Scientist: The target is the chi subunit of Blochmannia DNA polymerase III: MIYKQGTFYLLPFIHHKNDLNTIEQLVCHLTKIHWRLGKTILITCDTHDQAKKINEALWNFEKNSFLPHGLFSKNTYNIPITIYWSQCCYDNKYRNTLINLMQKNKNFFLNFHEIIDFVPNEDNLKKLARIRYKSYRSLGFNLKTTHISTKNQ

The starting nanobody, numbered sequentially, is: EVQLLESGGGLVQPGGSLRLSCAASGFTVSDYFMSWVRQAPGKGPEWVSGIRGKTGKTYYADSVQGRFTISRDNSKNTLYLQMNSLRAEDTAVYYCARSRFRDGSSPSDSSGGFSRGQGTLVTVSS

This is the structural model for those sequences.
């Protein structure tokens, strides 16, 4: 079955510190992989500041390379990699893959073939991730969980 | 050898039009996601428009939506950007860019690396 797939990435332990470089690198890597496979992508963030950081990271990810991306605006027209934050209105445009950084879901997660989500290593955020997991299951997504390996490299 | 040669830039008044061209050699434009990217003085790069390889589907940044039109001529292996209703904010060096890999290929595809041309300067000024 090649539709309605989902992956939860287990993030390493991060006490109460904000490790945006680690999350930024992972989002950039996943965006690159999925874009190169021909997929359109929606990236959803909790805040506008987080969205701006992801947008800037995508420009700086690989020197002299590009990913066709931009922040959402009211007049968005078929931007292949679009970055939303919690205050954005959903534009109903089809996109193949959701990369979700929001802790609480909005009702716009219904029409993706593929969802990428994250499990923070903090108990309250794990509870929120379990709620998202159940929501995706109820929508018919086939879910798996992937560890981010700590490499001894 | 992969080459991209941009042309058509110049000085134009606000409200005017220009057509940029990008002659490609060493690869087939319809196999790649082709883009226009611009960089204004002192600012970071901005993706402007793109066209999917096989399907020809087009995409535009909000800043140019409704004013710019990307197109290509596969028989000439050439990409175009028609720019209408130009504004001072459109002043930038415009680059033609090819995706690093073939459109829809796996990450391990060895079809080539990233490529862009030298750019062509568009100045919108009274």
């Amino acid at each position: 079955m090649i539709y309605k797939q989902g992956t939860f990435y287990l993030l390493p332990f991060i006490h109460h510190k904000n490790d945006l470089n680690t999350i930024e690198q992972l989002v950039c890597h996943l965006t690159k992989i999925h874009w190169r496979l021909g997929k359109t992508i929606l990236i959803t963030c909790d805040t506008h500041d987080q969205a701006k950081k992801i947008n800037e990271a995508l420009w700086n990810f690989e020197k002299n390379s590009f990913l066709p991306h931009g922040l959402f605006s009211k007049n968005t027209y078929n931007i292949p990699i679009t970055i939303y934050w919690s205050q954005c209105c959903y534009d109903n445009k089809y996109r193949n893959t959701l990369i979700n950084l929001m802790q609480k879901n909005k009702n716009f997660f219904l029409n993706f073939h593929e969802i990428i989500d994250f499990v923070p290593n903090e108990d309250n955020l794990k509870k929120l991730a379990r709620i998202r997991y159940k929501s995706y299951r109820s929508l018919g997504f086939n879910l798996k969980t992937t560890h981010i390996s700590t490499k001894n490299q | 050898e992969v080459q991209l040669l941009e042309s058509g830039g110049g000085l134009v008044q606000p409200g005017g039009s220009l057509r940029l061209s990008c002659a490609a050699s060493g690869f087939t434009v319809s196999d790649y996601f082709m883009s226009w990217v611009r960089q204004a003085p002192g600012k970071g790069p901005e993706w402007v428009s793109g066209i999917r390889g096989k399907t020809g589907k087009t995409y535009y940044a909000d800043s140019v939506q409704g004013r710019f039109t990307i197109s290509r001529d596969n028989s000439k292996n050439t990409l175009y950007l028609q720019m209408n209703s130009l504004r001072a904010e459109d002043t930038a060096v415009y680059y033609c860019a090819r995706s690093r890999f073939r459109d829809g290929s796996s990450p391990s595809d060895s079809s080539g690396g990233f490529s862009r041309g030298q750019g062509t300067l568009v100045t919108v000024s009274s």

Colleague: Every structure and change in binding here is predicted, not measured.

Scientist: What do Arg52→Lys, Tyr59→Arg and Arg100→Asn do to the binder? The original residues meet target Trp35, Pro80 and Glu62, respectively.

Colleague: They are predicted to impair binding, and no reliable pose emerges. Losing the Glu62 salt bridge and the ring against Pro80 may both contribute.

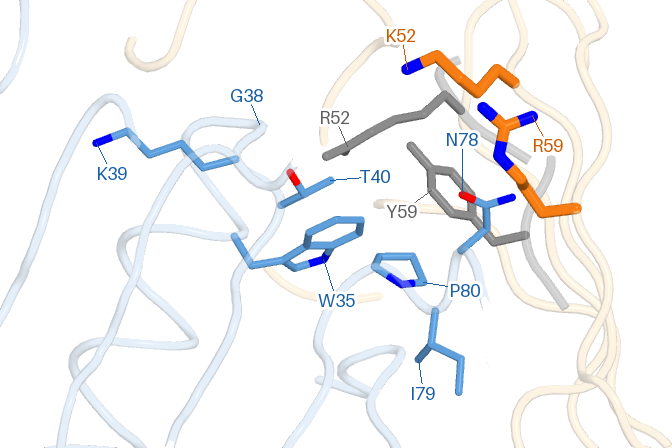
Tyr59→Arg and Arg52→Lys near target Trp35 and Pro80, with old side chains gray, new ones orange and target residues blue. In every panel, a dashed line is a polar contact in that particular model; the text goes by what most predictions agree on, which may be fewer bonds.

Scientist: Back on the starting design, what about Phe33→Ile, Ala97→Trp and Arg98→Met? Phe33 lies against target Trp35 and Pro68, Ala97 meets target Phe66, and Arg98 has no consistent partner.

Colleague: This design is predicted to bind worse, with its placement uncertain. Tryptophan may be too bulky where alanine fits.

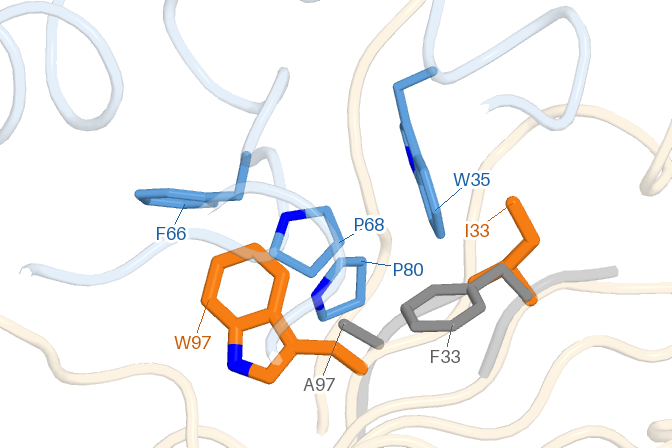
Phe33→Ile and Ala97→Trp beside target Trp35, Phe66 and Pro68.

Scientist: And Ser35→Leu, Tyr59→Lys and Phe101→Trp? Ser35 makes no regular contact, while the rings rest on target Pro80 and Arg36.

Colleague: The combination is computed to be unfavorable. Without a dependable pose, the contacts cannot explain why.

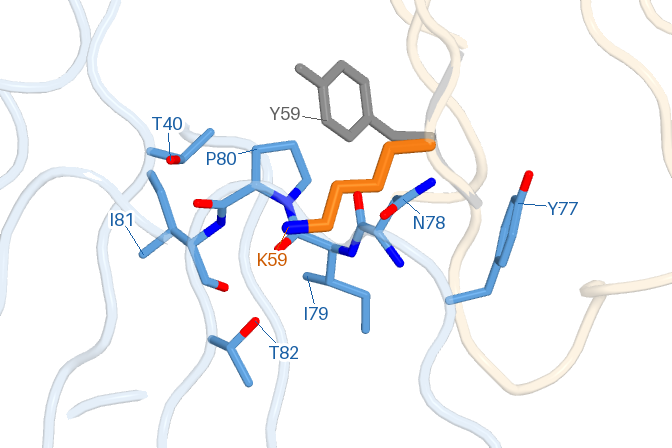
Tyr59→Lys, overlaid on the earlier pose, near target Asn78 and Pro80.

Scientist: In the CDR3 loop, what about Ser99→Pro, Arg100→Tyr and Ser105→Ala? Ser99 lacks a stable partner, Arg100 pairs with target Glu62, and Ser105 grazes target Arg36.

Colleague: These are predicted to improve binding, so this becomes the working design. The new contacts are faint: Pro99 with target Phe66, Tyr100 with Glu62 and Ser65, and Ala105 with Arg36 and Leu37. They hardly explain the gain, though proline may stiffen the loop.

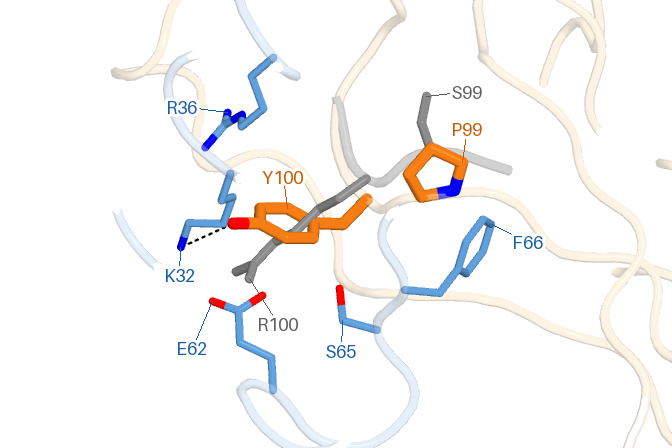
Arg100→Tyr and Ser99→Pro near target Glu62, Ser65 and Phe66.

Scientist: Suppose we add Tyr100→Asp, Phe101→Leu and Ser106→Thr? Tyr100 brushes target Glu62 and Ser65, while Phe101 and the Ser106 backbone hold target Arg36.

Colleague: That is predicted to be strongly deleterious, leaving no convincing pose. Aspartate may repel Glu62, and leucine offers arginine no aromatic face.

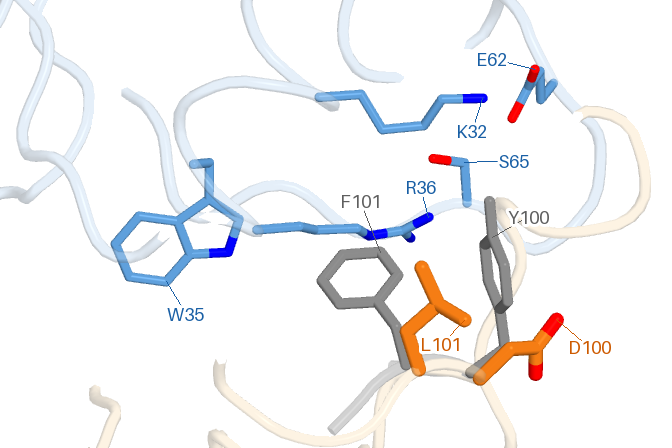
Phe101→Leu and Tyr100→Asp near target Arg36 and Glu62.

Scientist: How about Arg52→Phe, Phe101→Tyr and Ser106→Tyr? Arg52 leans on target Trp35 and hydrogen-bonds to the Gly38 backbone; the others engage target Arg36.

Colleague: The design is predicted to bind far worse and cannot be placed reliably. Phenylalanine cannot donate arginine's hydrogen bond, and the tyrosines may crowd Arg36.

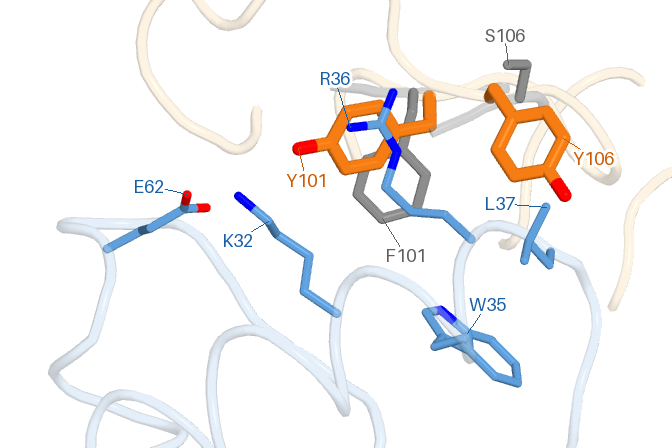
Phe101→Tyr and Ser106→Tyr, overlaid on the earlier pose, around target Arg36.

Scientist: And Ser106→Tyr with Pro107→Leu and Ser110→Trp? Ser106 bonds to target Arg36, Pro107 sits on target Ile33 and Leu37, and Ser110 has no regular contact.

Colleague: They are predicted to impair binding severely, with the pose unresolved. Adding bulk while removing proline could distort the loop.

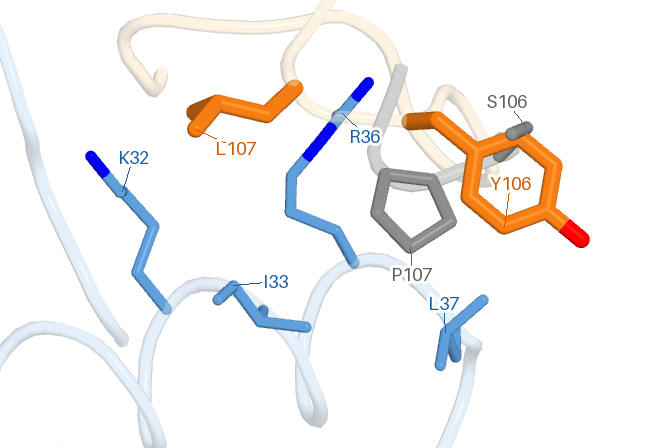
Pro107→Leu and Ser106→Tyr beside target Ile33, Arg36 and Leu37.

Scientist: What of Tyr59→Leu, Tyr100→Glu and Phe114→His? On the target, Tyr59 covers Asn78 and Pro80, Tyr100 skims Glu62 and Ser65, and Phe114 spans Asn64 to Phe66.

Colleague: These are computed to be unfavorable. Leu59 shifts to target Tyr77, Asn78 and Ile79, and Glu100 forms a salt bridge with Arg36. That apparently fails to compensate as His114 disengages and binder Arg52 leaves Trp35.

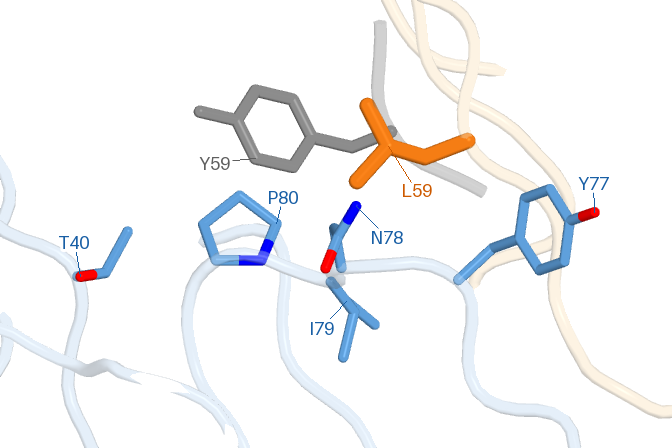
Tyr59→Leu beside target Tyr77 through Pro80.

Scientist: What happens with Arg52→Met, Gly104→Tyr and Ser110→Asp? Arg52 contacts target Trp35 and Gly38, Gly104 grazes target Arg36, and Ser110 is unengaged.

Colleague: A large loss of binding is predicted, with no trustworthy pose. Arginine's hydrogen bond or glycine's flexibility may be missed.

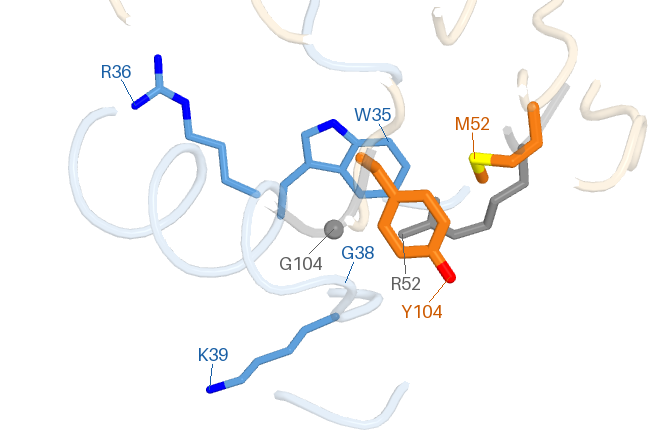
Arg52→Met and Gly104→Tyr near target Trp35, Arg36 and Gly38.

Scientist: And Lys54→Leu, Ala105→Ser and Phe114→Gly? Lys54 has no consistent partner, Ala105 brushes target Arg36 and Leu37, and Phe114 lies along target Asn64 to Phe66.

Colleague: This is predicted to bind far better and becomes the working design. Leu54 stays unengaged, Ser105 hydrogen-bonds to Arg36, and the Gly114 backbone bonds to Asn64. Binder Tyr100 gains hydrogen bonds to target Glu62 and the Asn64 backbone, although binder Ser35, Val37 and Trp47 lose Phe66. Removing the ring may let CDR3 settle against the target loop, but no mutation earns the credit alone.

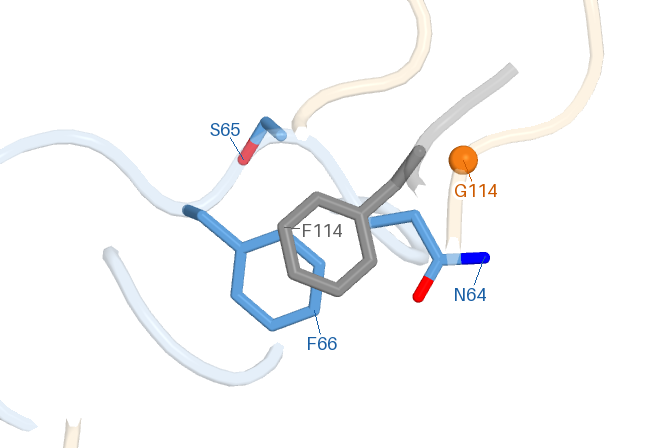
Phe114→Gly beside target Asn64, Ser65 and Phe66.

Scientist: From there, what about Phe33→Leu, Ser35→Ile and Pro99→Val? On the target, Phe33 meets Trp35 and Pro68, Ser35 skims Phe66, and Pro99 rests on Ser65.

Colleague: They are computed to be highly unfavorable, and the pose is uncertain. Greasy replacements may not reproduce phenylalanine's flat surface or proline's backbone constraint.

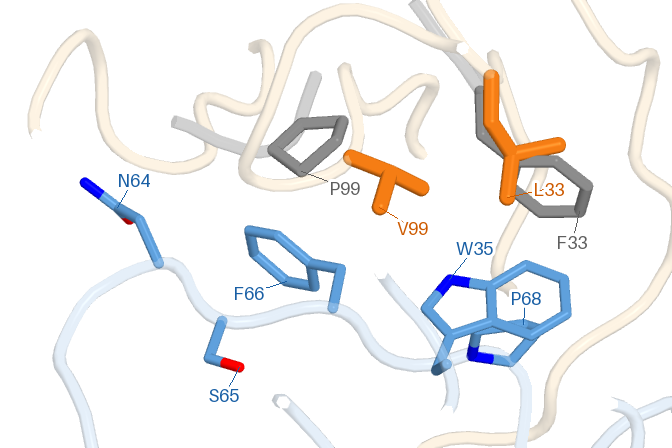
Phe33→Leu and Pro99→Val near target Trp35, Ser65 and Pro68.

Scientist: How do Ala97→Val, Phe101→Asn and Asp109→Thr fare? Ala97 touches target Phe66, Phe101 nestles among target Lys32, Trp35, Arg36 and Ser65, and Asp109 grazes Arg36.

Colleague: The design is predicted to bind far worse. Val97 keeps Phe66, but Asn101 retains only Arg36 and Thr109 disengages. Binder Gly114 gains a bond between backbones with target Asn64, while Tyr100 loses its bonds to target Lys32 and Glu62. The Phe101 ring may support this whole patch.

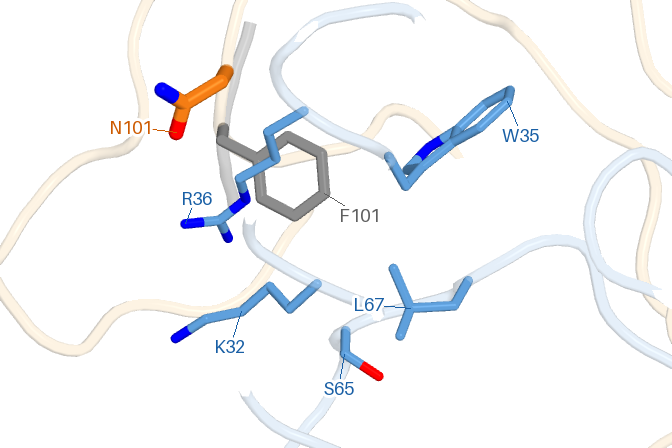
Phe101→Asn among target Lys32, Trp35, Arg36 and Ser65.

Scientist: What about Pro99→Asp, Tyr100→Gly and Ser105→Asp? Pro99 meets target Ser65, Tyr100 hydrogen-bonds to target Lys32, Glu62 and Asn64, and Ser105 to target Arg36.

Colleague: The set is predicted to be roughly neutral, so the working design stays. Gly100 only brushes Arg36, Asp105 disengages, and binder Phe101 and Ser106 lose contacts. New interactions probably compensate: Asp99 forms a salt bridge with Arg36, Pro107 leans on it, and Asp109 bonds to target His29.

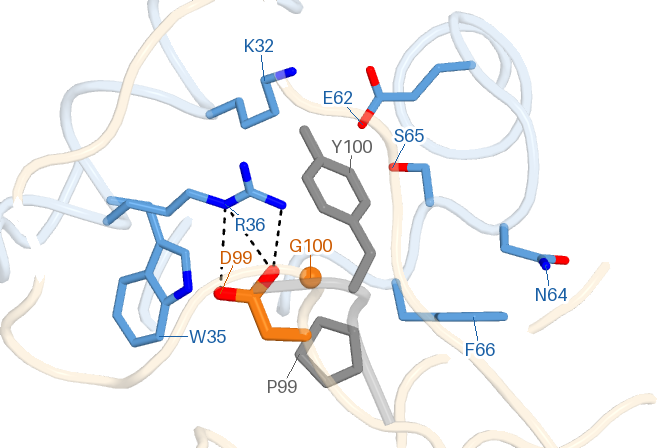
Tyr100→Gly and Pro99→Asp near target Arg36, Glu62 and Ser65.

Scientist: And Tyr59→Ser, Tyr100→Glu and Gly104→Tyr? Tyr59 rests on target Pro80, Tyr100 bridges target Lys32 and Glu62, and Gly104 skims target Arg36.

Colleague: These are predicted to impair binding. Ser59 keeps Pro80 and Tyr104 engages target Gly38 and the Arg36 backbone, but Phe101 loses target Ser65. Glu100 pairs with Lys32 yet sits near Glu62, where repulsion may offset the attraction.

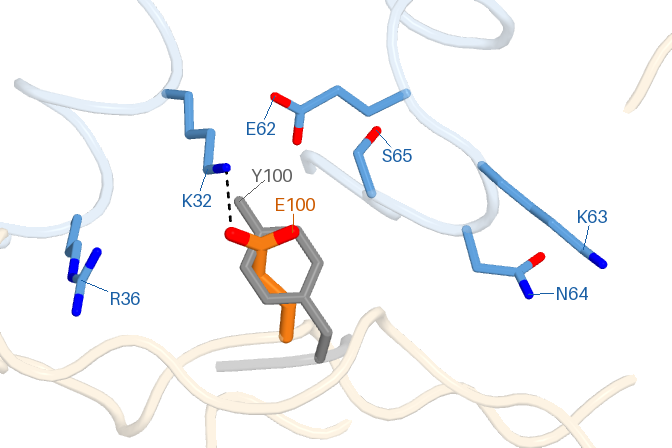
Tyr100→Glu near target Lys32 and Glu62.

Scientist: What do Pro99→Phe, Pro107→Leu and Gly114→Tyr do? The original residues contact target Ser65, Ile33 and Asn64, respectively.

Colleague: They are predicted to be strongly deleterious, with no credible pose. Replacing two prolines and a glycine plausibly disrupts the shape of CDR3.

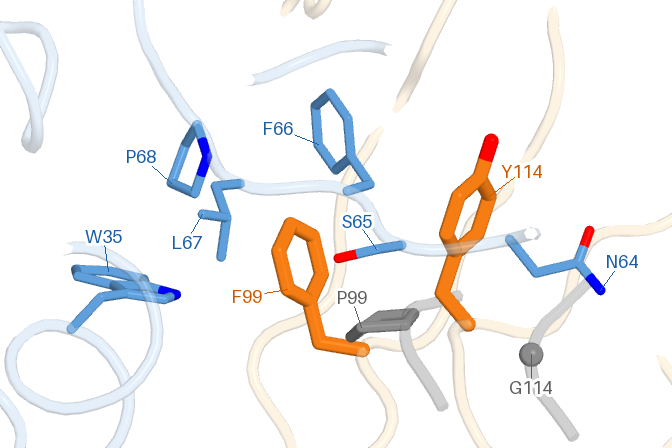
Pro99→Phe and Gly114→Tyr beside target Asn64, Ser65 and Phe66.

Scientist: And Pro99→Ala, Tyr100→Ser and Pro107→Ile? The prolines rest on target Ser65 and Ile33, and Tyr100 bonds to target Lys32, Glu62 and Asn64.

Colleague: This design is predicted to bind worse. Ala99 disengages, Ser100 holds only Lys32, and Ile107 just grazes target Arg36. Binder Arg52 and Tyr59 gain contacts with target Trp35, but Ser105 and Ser106 release Arg36, suggesting a loosened loop.

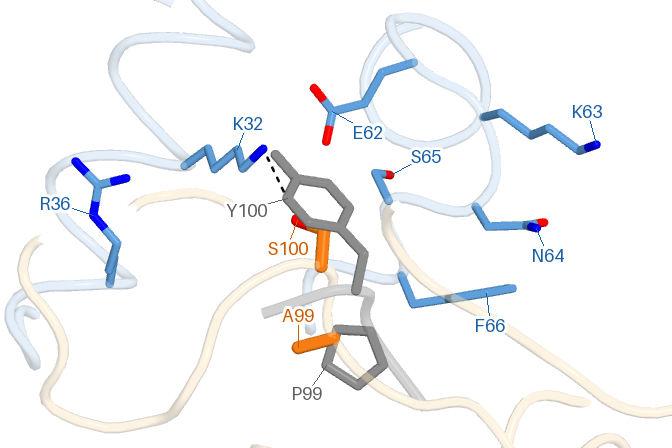
Tyr100→Ser and Pro99→Ala near target Lys32, Glu62 and Ser65.

Scientist: Which design comes out best?

Colleague: The one carrying Lys54→Leu, Ser99→Pro, Arg100→Tyr and Phe114→Gly, with Ser105 restored. It is predicted to bind far better than the start: EVQLLESGGGLVQPGGSLRLSCAASGFTVSDYFMSWVRQAPGKGPEWVSGIRGLTGKTYYADSVQGRFTISRDNSKNTLYLQMNSLRAEDTAVYYCARPYFRDGSSPSDSSGGGSRGQGTLVTVSS

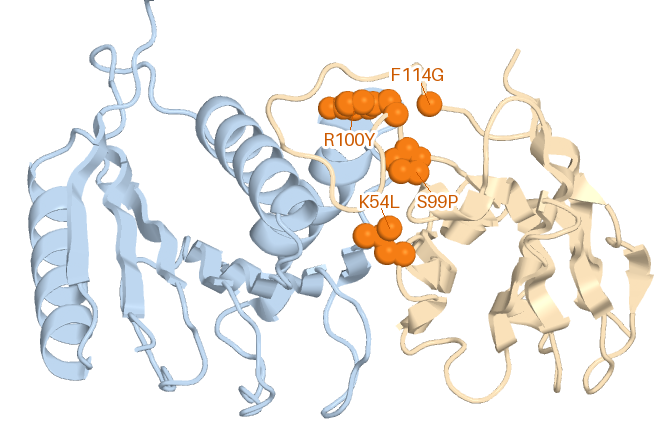
The final complex, with the target pale blue, the binder pale orange and side chains that differ from the start as orange spheres.

Scientist: So what does this target want from a binder?

Colleague: The predictions favor a hydrophobic face, with binder Phe33, Val37, Pro45, Trp47 and Tyr59 covering target Trp35, Trp59, Pro68, Ile79 and Pro80. Binder Arg52 also rests on Trp35, and small Ala97 on target Phe66.

In CDR3, they favor a phenyl ring at 101 against the target helix, and a neutral hydrogen-bonding side chain, Tyr100, between the target's oppositely charged Lys32 and Glu62, though other contacts may make up for its absence. They also favor serines at 105 and 106 beside target Arg36, prolines at 99 and 107, and glycine at 114 against target Asn64.

They disfavor added bulk at 104, 106 and 107, and acidic residues at 100, even when a salt bridge forms. Since the mutations always come in groups, each single-position preference remains an inference.